Mutating a helical minibinder against a SocA-like Panacea domain protein

The target is the antitoxin SocA-like Panacea domain-containing protein from Caulobacterales.

Target sequence: MSDTTVPLGPPYDARAVANLLLSAMEARRLTASNLPLQKLLYFAHGIMLTRHGVPLVDGYFEAWEYGPVHPLIYATFKAYGSGPITLPARRRDLRTGMETAFPAPVDDRVDAIIDQVVSHLGRQRPTRLVHISHAVGGPWDYIANQTGTRAGYGLRISDTVIKDRFHRHMVAVGNEDREDVRDESPPA

Starting binder: REELREELEEEMEELKEELRRVQREQLQDILAELEEEFDEVLPQLENPEERRRAREIYEEEVEEWEQEFEEIFESILEQIEEFFEEELEELEQQ

Predicted structure:
């Protein structure tokens, strides 16, 4: 059988997309640690789902205490702790044992989404990103608080839940034109 | 009240079971992709030493992913247990 070295998607390998986010951050002279990277990946995934109807990355997001997390990506960059990530994700080549790069997705939709997310959120402080990801009625909030006052730690945030509730993040991710043409001017 | 305590402990155990299921599914997806890659690579290697080395690398990767996800699971378990300990303390102060 053929062509397992060509990146197939969407959905794409989450590590390949994480590398695109890191590269886009670096191009703007920004760095990311693991927690901010998780949020940027989550927001990019949600934009892909809502704008194009398909998942950006394979795997699943989970509702952790500090917002949505992709466990594969968390594990991939865990060694950096809370420090800046300085090297892209790599995988071990089964033929040689050497570390190799993940093929980058070739997809204009992905490029546009990565640029959007980094432009609007790439400079945000980690606590701000967590706050945005906790938006009331949003995907994380729905899963984490499904029993009222108790967080649903570690539970899956399905793509359906993300797609249905992502609208609670739209202003923060810069998705809509903020049309000031709507008449909202009357003073009280 | 002891009935409320038992209800909270049951909720905690149910949440732990669901967490275990979710983590196992995520790991299984990762390992399935790794196995697929291994199954595609192995027949392309004619040299028995290359095949043996590829299998060793594959098995090391499986063990590493299994260990990483176990550590993630245990970390989340600690958070769940801390949450329920706080709930139980609050209940007893009523």
């Amino acid at each position: 059988m053929s062509d397992t070295t060509v990146p197939l998607g969407p959905p794409y390998d989450a590590r390949a997309v994480a590398n695109l986010l890191l590269s886009a951050m670096e191009a703007r002279r920004l760095t990311a640690s693991n927690l901010p990277l998780q949020k940027l990946l989550y927001f990019a995934h949600g934009i892909m789902l809502t704008r194009h109807g398909v998942p950006l990355v394979d795997g699943y997001f989970e509702a952790w205490e500090y917002g949505p997390v992709h466990p594969l990506i968390y594990a991939t960059f865990k060694a950096y702790g809370s420090g800046p990530i300085t090297l892209p994700a790599r995988r071990r080549d089964l033929r040689t044992g050497m570390e190799t790069a993940f093929p980058a997705p070739v997809d204009d939709r992905v490029d546009a989404i990565i640029d959007q997310v980094v432009s609007h959120l790439g400079r945000q402080r980690p606590t701000r990103l967590v706050h945005i990801s906790h938006a009331v009625g949003g995907p994380w909030d729905y899963i984490a608080n499904q029993t009222g006052t108790r967080a649903g730690y570690g539970l899956r945030i399905s793509d359906t839940v993300i797609k249905d509730r992502f609208h609670r993040h739209m202003v923060a991710v810069g998705n809509e034109d903020r049309e000031d043409v709507r008449d909202e001017s009357p003073p009280a | 009240r002891e009935e409320l305590r038992e209800e909270l402990e049951e909720e905690m155990e149910e949440l732990k079971e669901e967490l275990r299921r979710v983590q196992r599914e995520q790991l299984q997806d990762i390992l399935a992709e790794l196995e697929e890659e291994f199954d595609e690579v192995l027949p392309q290697l004619e040299n028995p030493e290359e095949r043996r080395r590829a299998r060793e690398i594959y098995e090391e990767e499986v063990e590493e992913w299994e260990q990483e996800f176990e550590e993630i699971f245990e970390s989340i378990l600690e958070q769940i247990e801390e949450f329920f300990e706080e709930e139980l303390e609050e209940l007893e102060q009523q």

Nothing was measured in a lab: the structures and every effect on binding are computer predictions.

1. Once V22L and E61Y were introduced, the binder was predicted to be neither tighter nor weaker. In helix 1, V22 had only grazed the target, whereas leucine reached the target's L155. In helix 2, Y61 stayed against the target's R92 but traded a salt bridge for a backbone hydrogen bond. Binder E60 also lost its bridge to R92, so gains and losses may have cancelled. The starting design remained the incumbent.

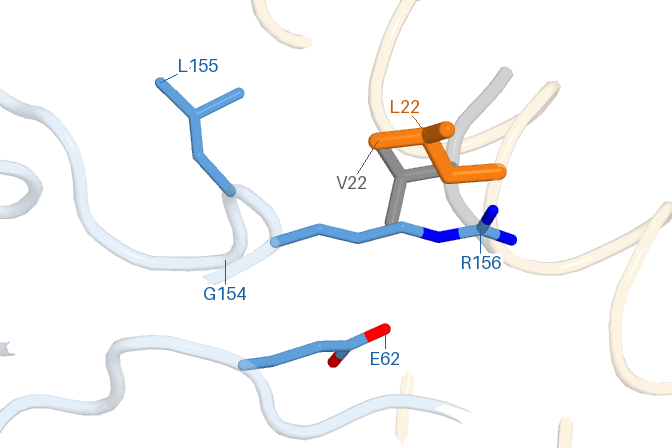
V22L near target E62, G154, L155 and R156, with the old side chain gray, the new one orange and the target's residues blue. These views use one predicted model apiece and draw its polar contacts as dashes; the text counts only contacts that most of the models share.

2. Following E18A and E68M, the complex showed impaired binding in the prediction. Alanine was too short to keep E18's packing against the target's L155. In helix 2, M68 touched the target's A75 but, being uncharged, gave up the salt bridge to K78. Either loss could have been responsible, and the mutant was dropped.

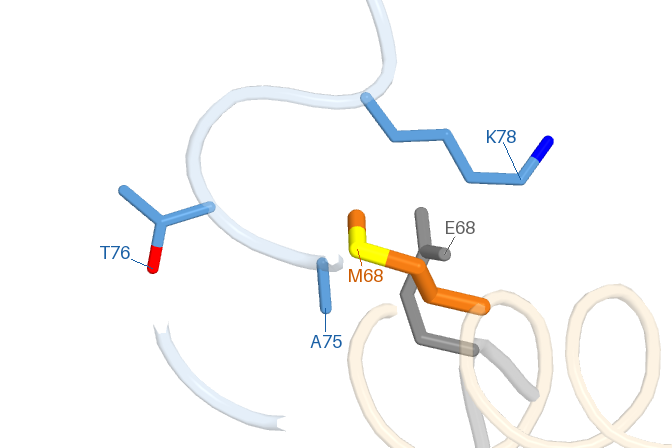
E68M beside target A75, T76 and K78.

3. Carrying Q26N and F83I, the binder was predicted to improve on the incumbent. In helix 1, Q26 had lain against the target's Y60 and P71, hydrogen-bonding to the Y60 backbone. The shorter asparagine bonded instead to target E62 and R156, an oppositely charged pair that suits an amide able to both donate and accept. Late in helix 2, I83 kept the contact with target R150 and added Y153. Either mutation may have helped, and both were carried forward.

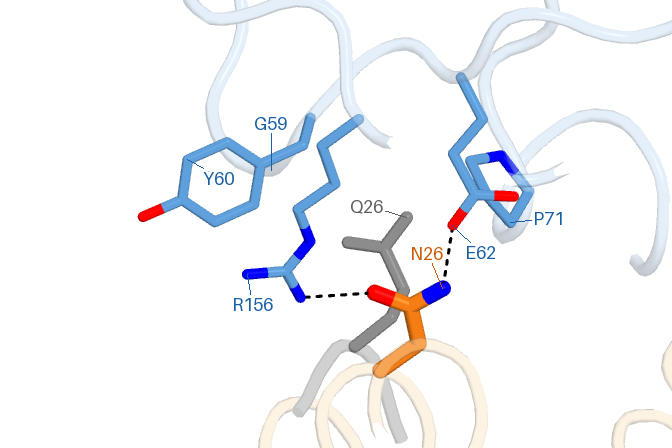
Q26N among target Y60, E62, P71 and R156.

4. With R53M and I80F in place, the binder was predicted to bind about the same. Both helix 2 positions had been marginal to the interface. M53 now rested on the target's T96 and F80 on its A151, but the extra hydrophobic contact brought no evident benefit. Neither was kept.

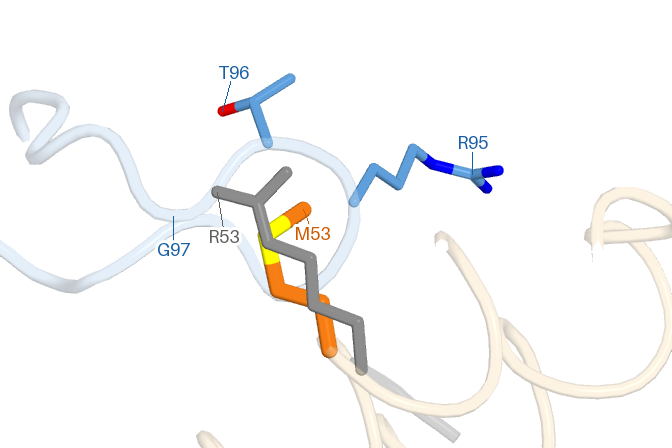
R53M beside target R95, T96 and G97.

5. With N26D and I30F, predicted binding weakened. Aspartate formed a salt bridge with the target's R156, but it also put a negative charge beside target E62, where asparagine had made a hydrogen bond. Binder Q23 lost its bond to E62 too. F30 packed more fully than isoleucine against target R15 and L72. Charge repulsion seemed the likelier culprit, though the bulky ring could not be excluded. The incumbent stayed.

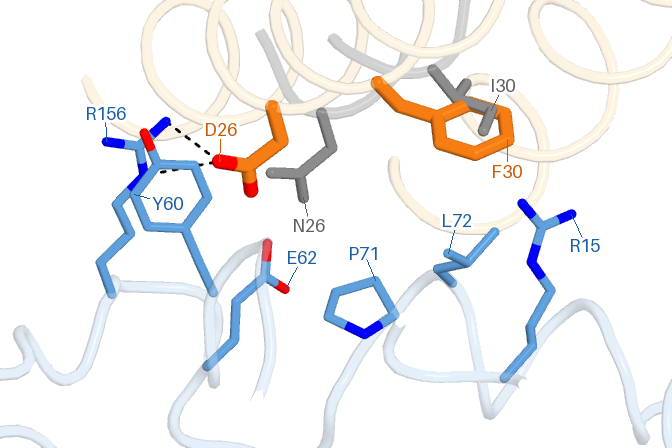
N26D and I30F with target R15, Y60, E62, L72 and R156.

6. Swapped into the incumbent, L15H and I76Q boosted predicted binding. In helix 1, L15 had simply leaned on the target's A151. Histidine kept that contact, packed against target Y153 and hydrogen-bonded to its backbone, which a leucine side chain cannot do. In helix 2, position 76 left target W64 and G154 for Y153, and binder Q79 and I80 joined it there. This gathering around one tyrosine may explain the gain, though the two mutations were not separated. The mutant became the incumbent.

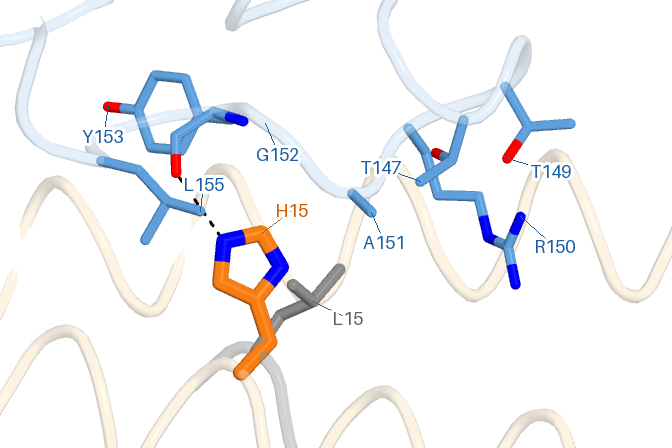
L15H against the target loop containing R150, A151, G152, Y153 and L155.

7. Once E61L and E71A were introduced, the binder was expected to hold about as tightly as before. Leucine packed on the target's R92 much as glutamate had. A71 gave up a salt bridge with target K78, suggesting that this bridge was dispensable, perhaps because binder E68 could serve the same lysine. Neither mutation was retained.

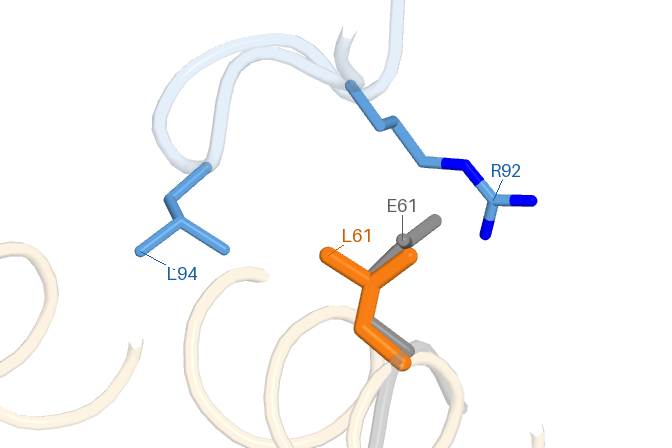
E61L near target R92 and L94.

8. Following L19T and Q44N, modelled binding was impaired. Both shortened a helix 1 side chain. L19 had packed against the target's Y153 and G154, which threonine scarcely reached, and binder I80 lost its contact with Y153 as well. N44 no longer made glutamine's hydrogen bond to target R95. Lost reach at either site could account for the result, and the mutant was discarded.

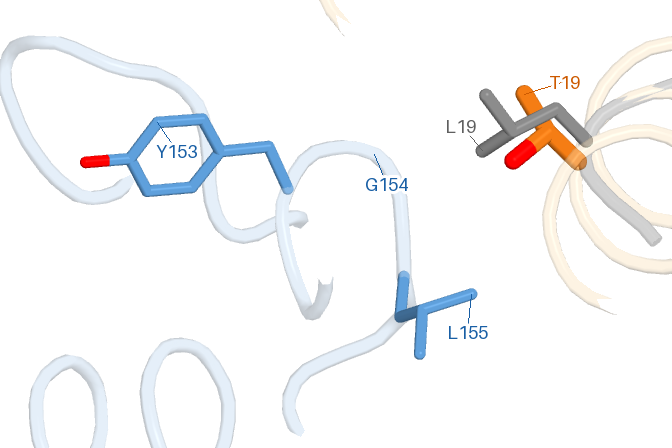
L19T facing target Y153, G154 and L155.

9. Carrying V22I and E90K, the binder bound better than the incumbent in the prediction. Valine had only brushed the target's E62 and R156, while isoleucine, one carbon larger, packed against its L155 and R156. Position 90 in helix 2 made no lasting target contact with either charge. Better filling at 22 was the natural reading, although a longer-range effect of K90 remained possible. Leucine had also reached L155 in mutant 1 without a gain, so shape, or the accompanying E61Y, may have mattered. Both V22I and E90K were carried forward.

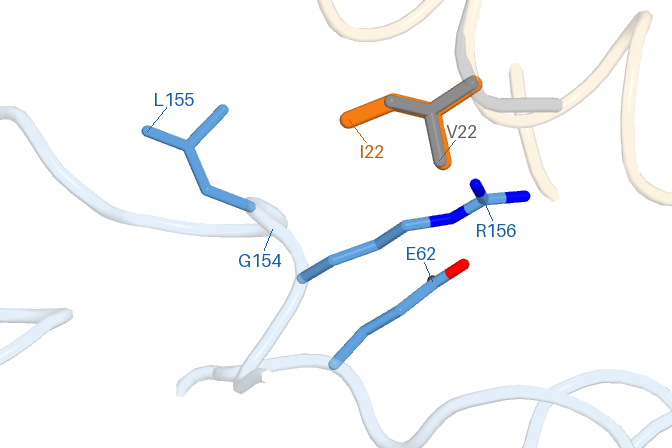
V22I among target E62, G154, L155 and R156.

10. With H15Y and P48E in place, the binder was expected to bind much as before. Tyrosine preserved histidine's hydrogen bonds to the backbone of target A151 and Y153, but moved its packing from those residues to R150, G152 and L155. Binder L19 and Q76 came away from Y153, so this looked like an even exchange. Position 48, at the start of helix 2, stayed off the interface. The incumbent stood.

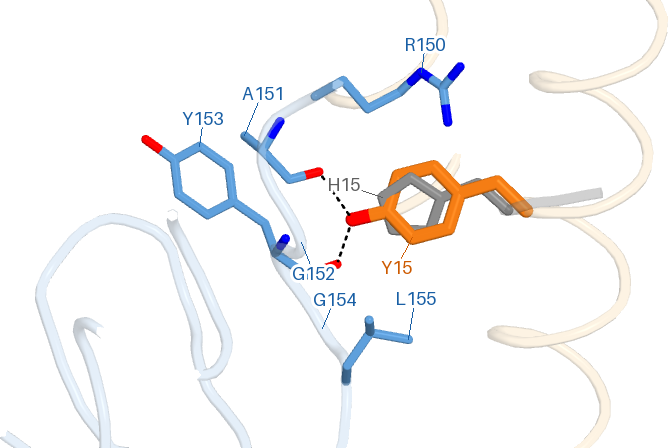
H15Y along the target loop from R150 to L155.

11. With F38L and Q44E, computed binding held steady. In helix 1, leucine covered the target's L94 as phenylalanine had, so an aromatic ring seemed unnecessary. E44 turned the hydrogen bond with target R95 into a salt bridge. Since glutamine and glutamate both reached R95 and asparagine had not, length may have counted for more than charge. Neither mutation was adopted.

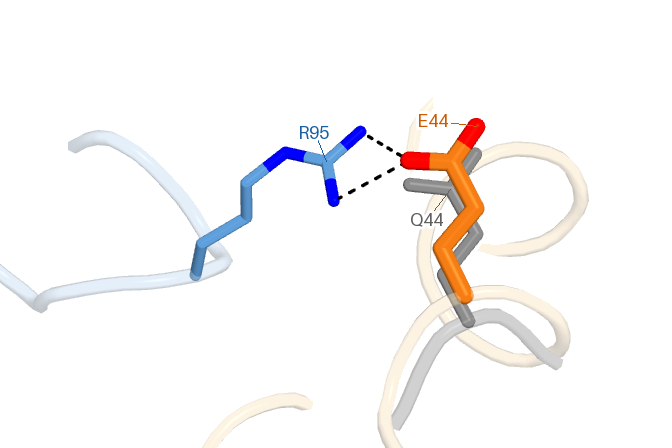
Q44E beside target R95.

12. Swapped into the incumbent, I30Q and E33K made little difference to predicted binding. Q30 loosened the packing against the target's L72. Further along helix 1, E33 had bridged to target R15 while sitting close to the like-charged D13. Lysine reversed this, bridging to target D13 and D58 while facing R15. Such a mixed patch apparently offered either charge both a partner and a penalty. The mutant was set aside.

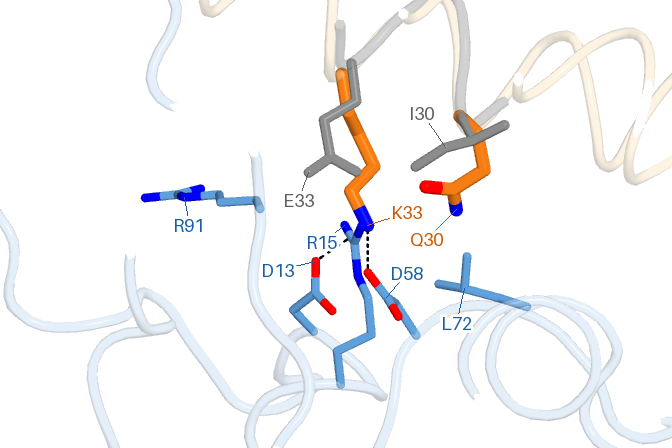
E33K and I30Q with target D13, R15, D58 and L72.

13. Once E61D and Q79F were introduced, the modelled binder was again neither tighter nor weaker. D61 kept the salt bridge to the target's R92 but lost the packing against it. F79 stayed on target Y153 and replaced a hydrogen bond to target E65 with packing, while binder I83 slipped off Y153. These trades seemed to balance, and the incumbent stayed.

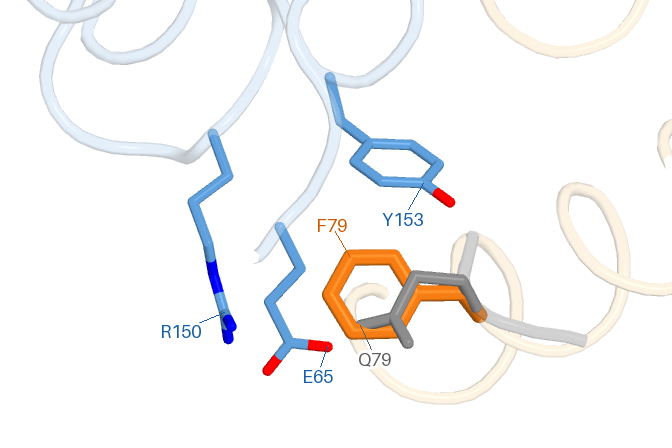
Q79F near target E65, R150 and Y153.

14. Following V41T and E86K, the complex showed essentially unchanged binding in the prediction. Threonine, similar in shape to valine, kept the helix 1 contact with the target's R95 and added L94. K86, late in helix 2, lost the salt bridge to target R150, which suggested that the bridge contributed little. Neither was kept.

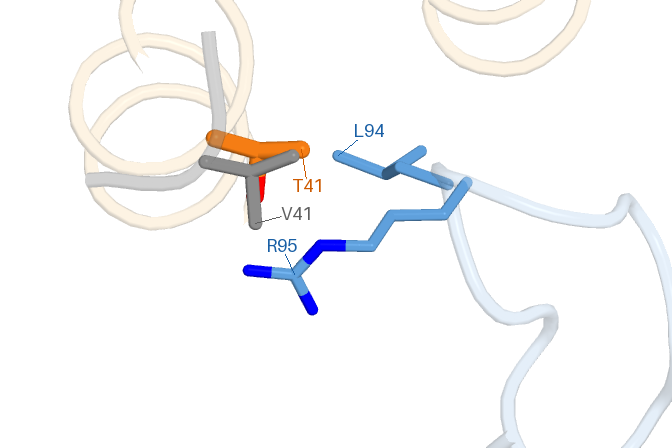
V41T against target L94 and R95.

15. Carrying E61Y and I72Y, the binder was predicted to fall below the incumbent. Y61 again swapped its salt bridge with the target's R92 for a backbone hydrogen bond. In helix 2, I72 had packed against target W64 and Y74. The larger tyrosine packed on target P71 and Y74 and hydrogen-bonded to E62 and W64, but binder H15 and L19 lost their packing on target Y153. Because E61Y had appeared in the neutral mutant 1, suspicion fell on Y72, whose bulk may have shifted the binder. The mutant was dropped.

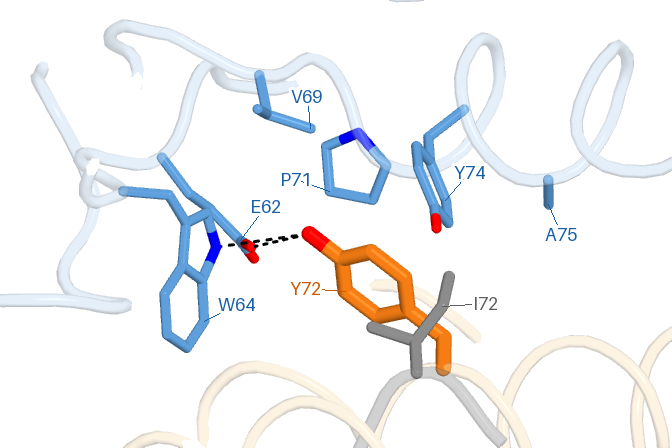
I72Y among target E62, W64, P71 and Y74.

16. With L19F and E37Q in place, the binder was predicted to bind worse. F19 touched the target's G154 but no longer its Y153, and binder H15 and Q76 lost their packing on Y153 too. In helix 1, Q37 rested on target L94 just as glutamate had. Together with the L19T result, this suggested that position 19 suited leucine better than a smaller or larger side chain, though neither was tested alone. The incumbent was retained.

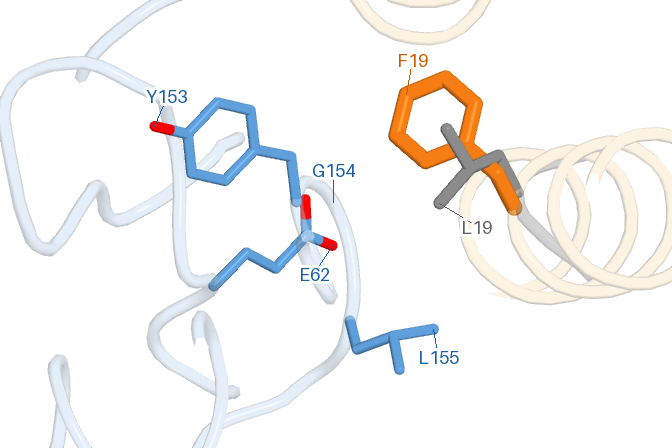
L19F near target E62, Y153, G154 and L155.

The best design overall was mutant 9, which carried L15H, V22I, Q26N, I76Q, F83I and E90K. It was predicted to bind far better than the start, with a confidently modelled interface.

Final binder: REELREELEEEMEEHKEELRRIQRENLQDILAELEEEFDEVLPQLENPEERRRAREIYEEEVEEWEQEFEEIFESQLEQIEEIFEEELEKLEQQ

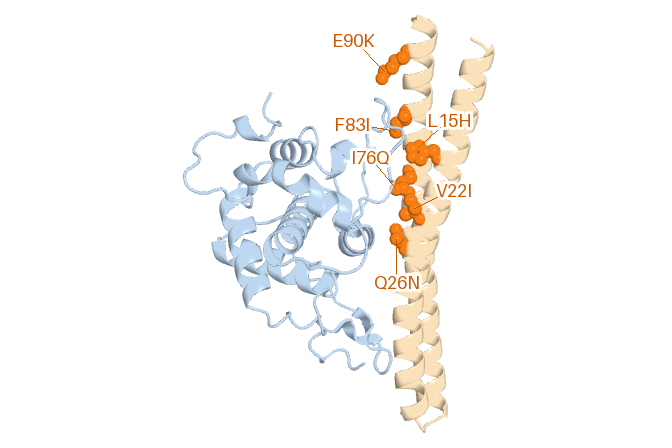
The whole final complex, with the target pale blue, the binder pale orange and the side chains that differ from the start shown as orange spheres.

Since mutations came in pairs, preferences at single positions remain inferences. Above all, the predictions favored a close fit to the target's R150 to R156 loop, especially Y153. On the binder, that meant a hydrogen-bonding ring at 15 (histidine or tyrosine), leucine at 19 and isoleucine at 22, with Q76, I80 and I83 packing from helix 2. They also favored neutral asparagine at 26 between target E62 and R156, and isoleucine at 72 against target W64 and Y74. Binder E18 on target L155 and binder E68 paired with target K78 looked worth keeping.

The target's R92 to R95 stretch was more forgiving, accepting phenylalanine or leucine at binder position 38, valine or threonine at 41, glutamine or glutamate at 44, and several side chains at 61. The predictions argued against placing an acid at 26, resizing 19, putting tyrosine at 72 or shortening 44 so that it misses R95.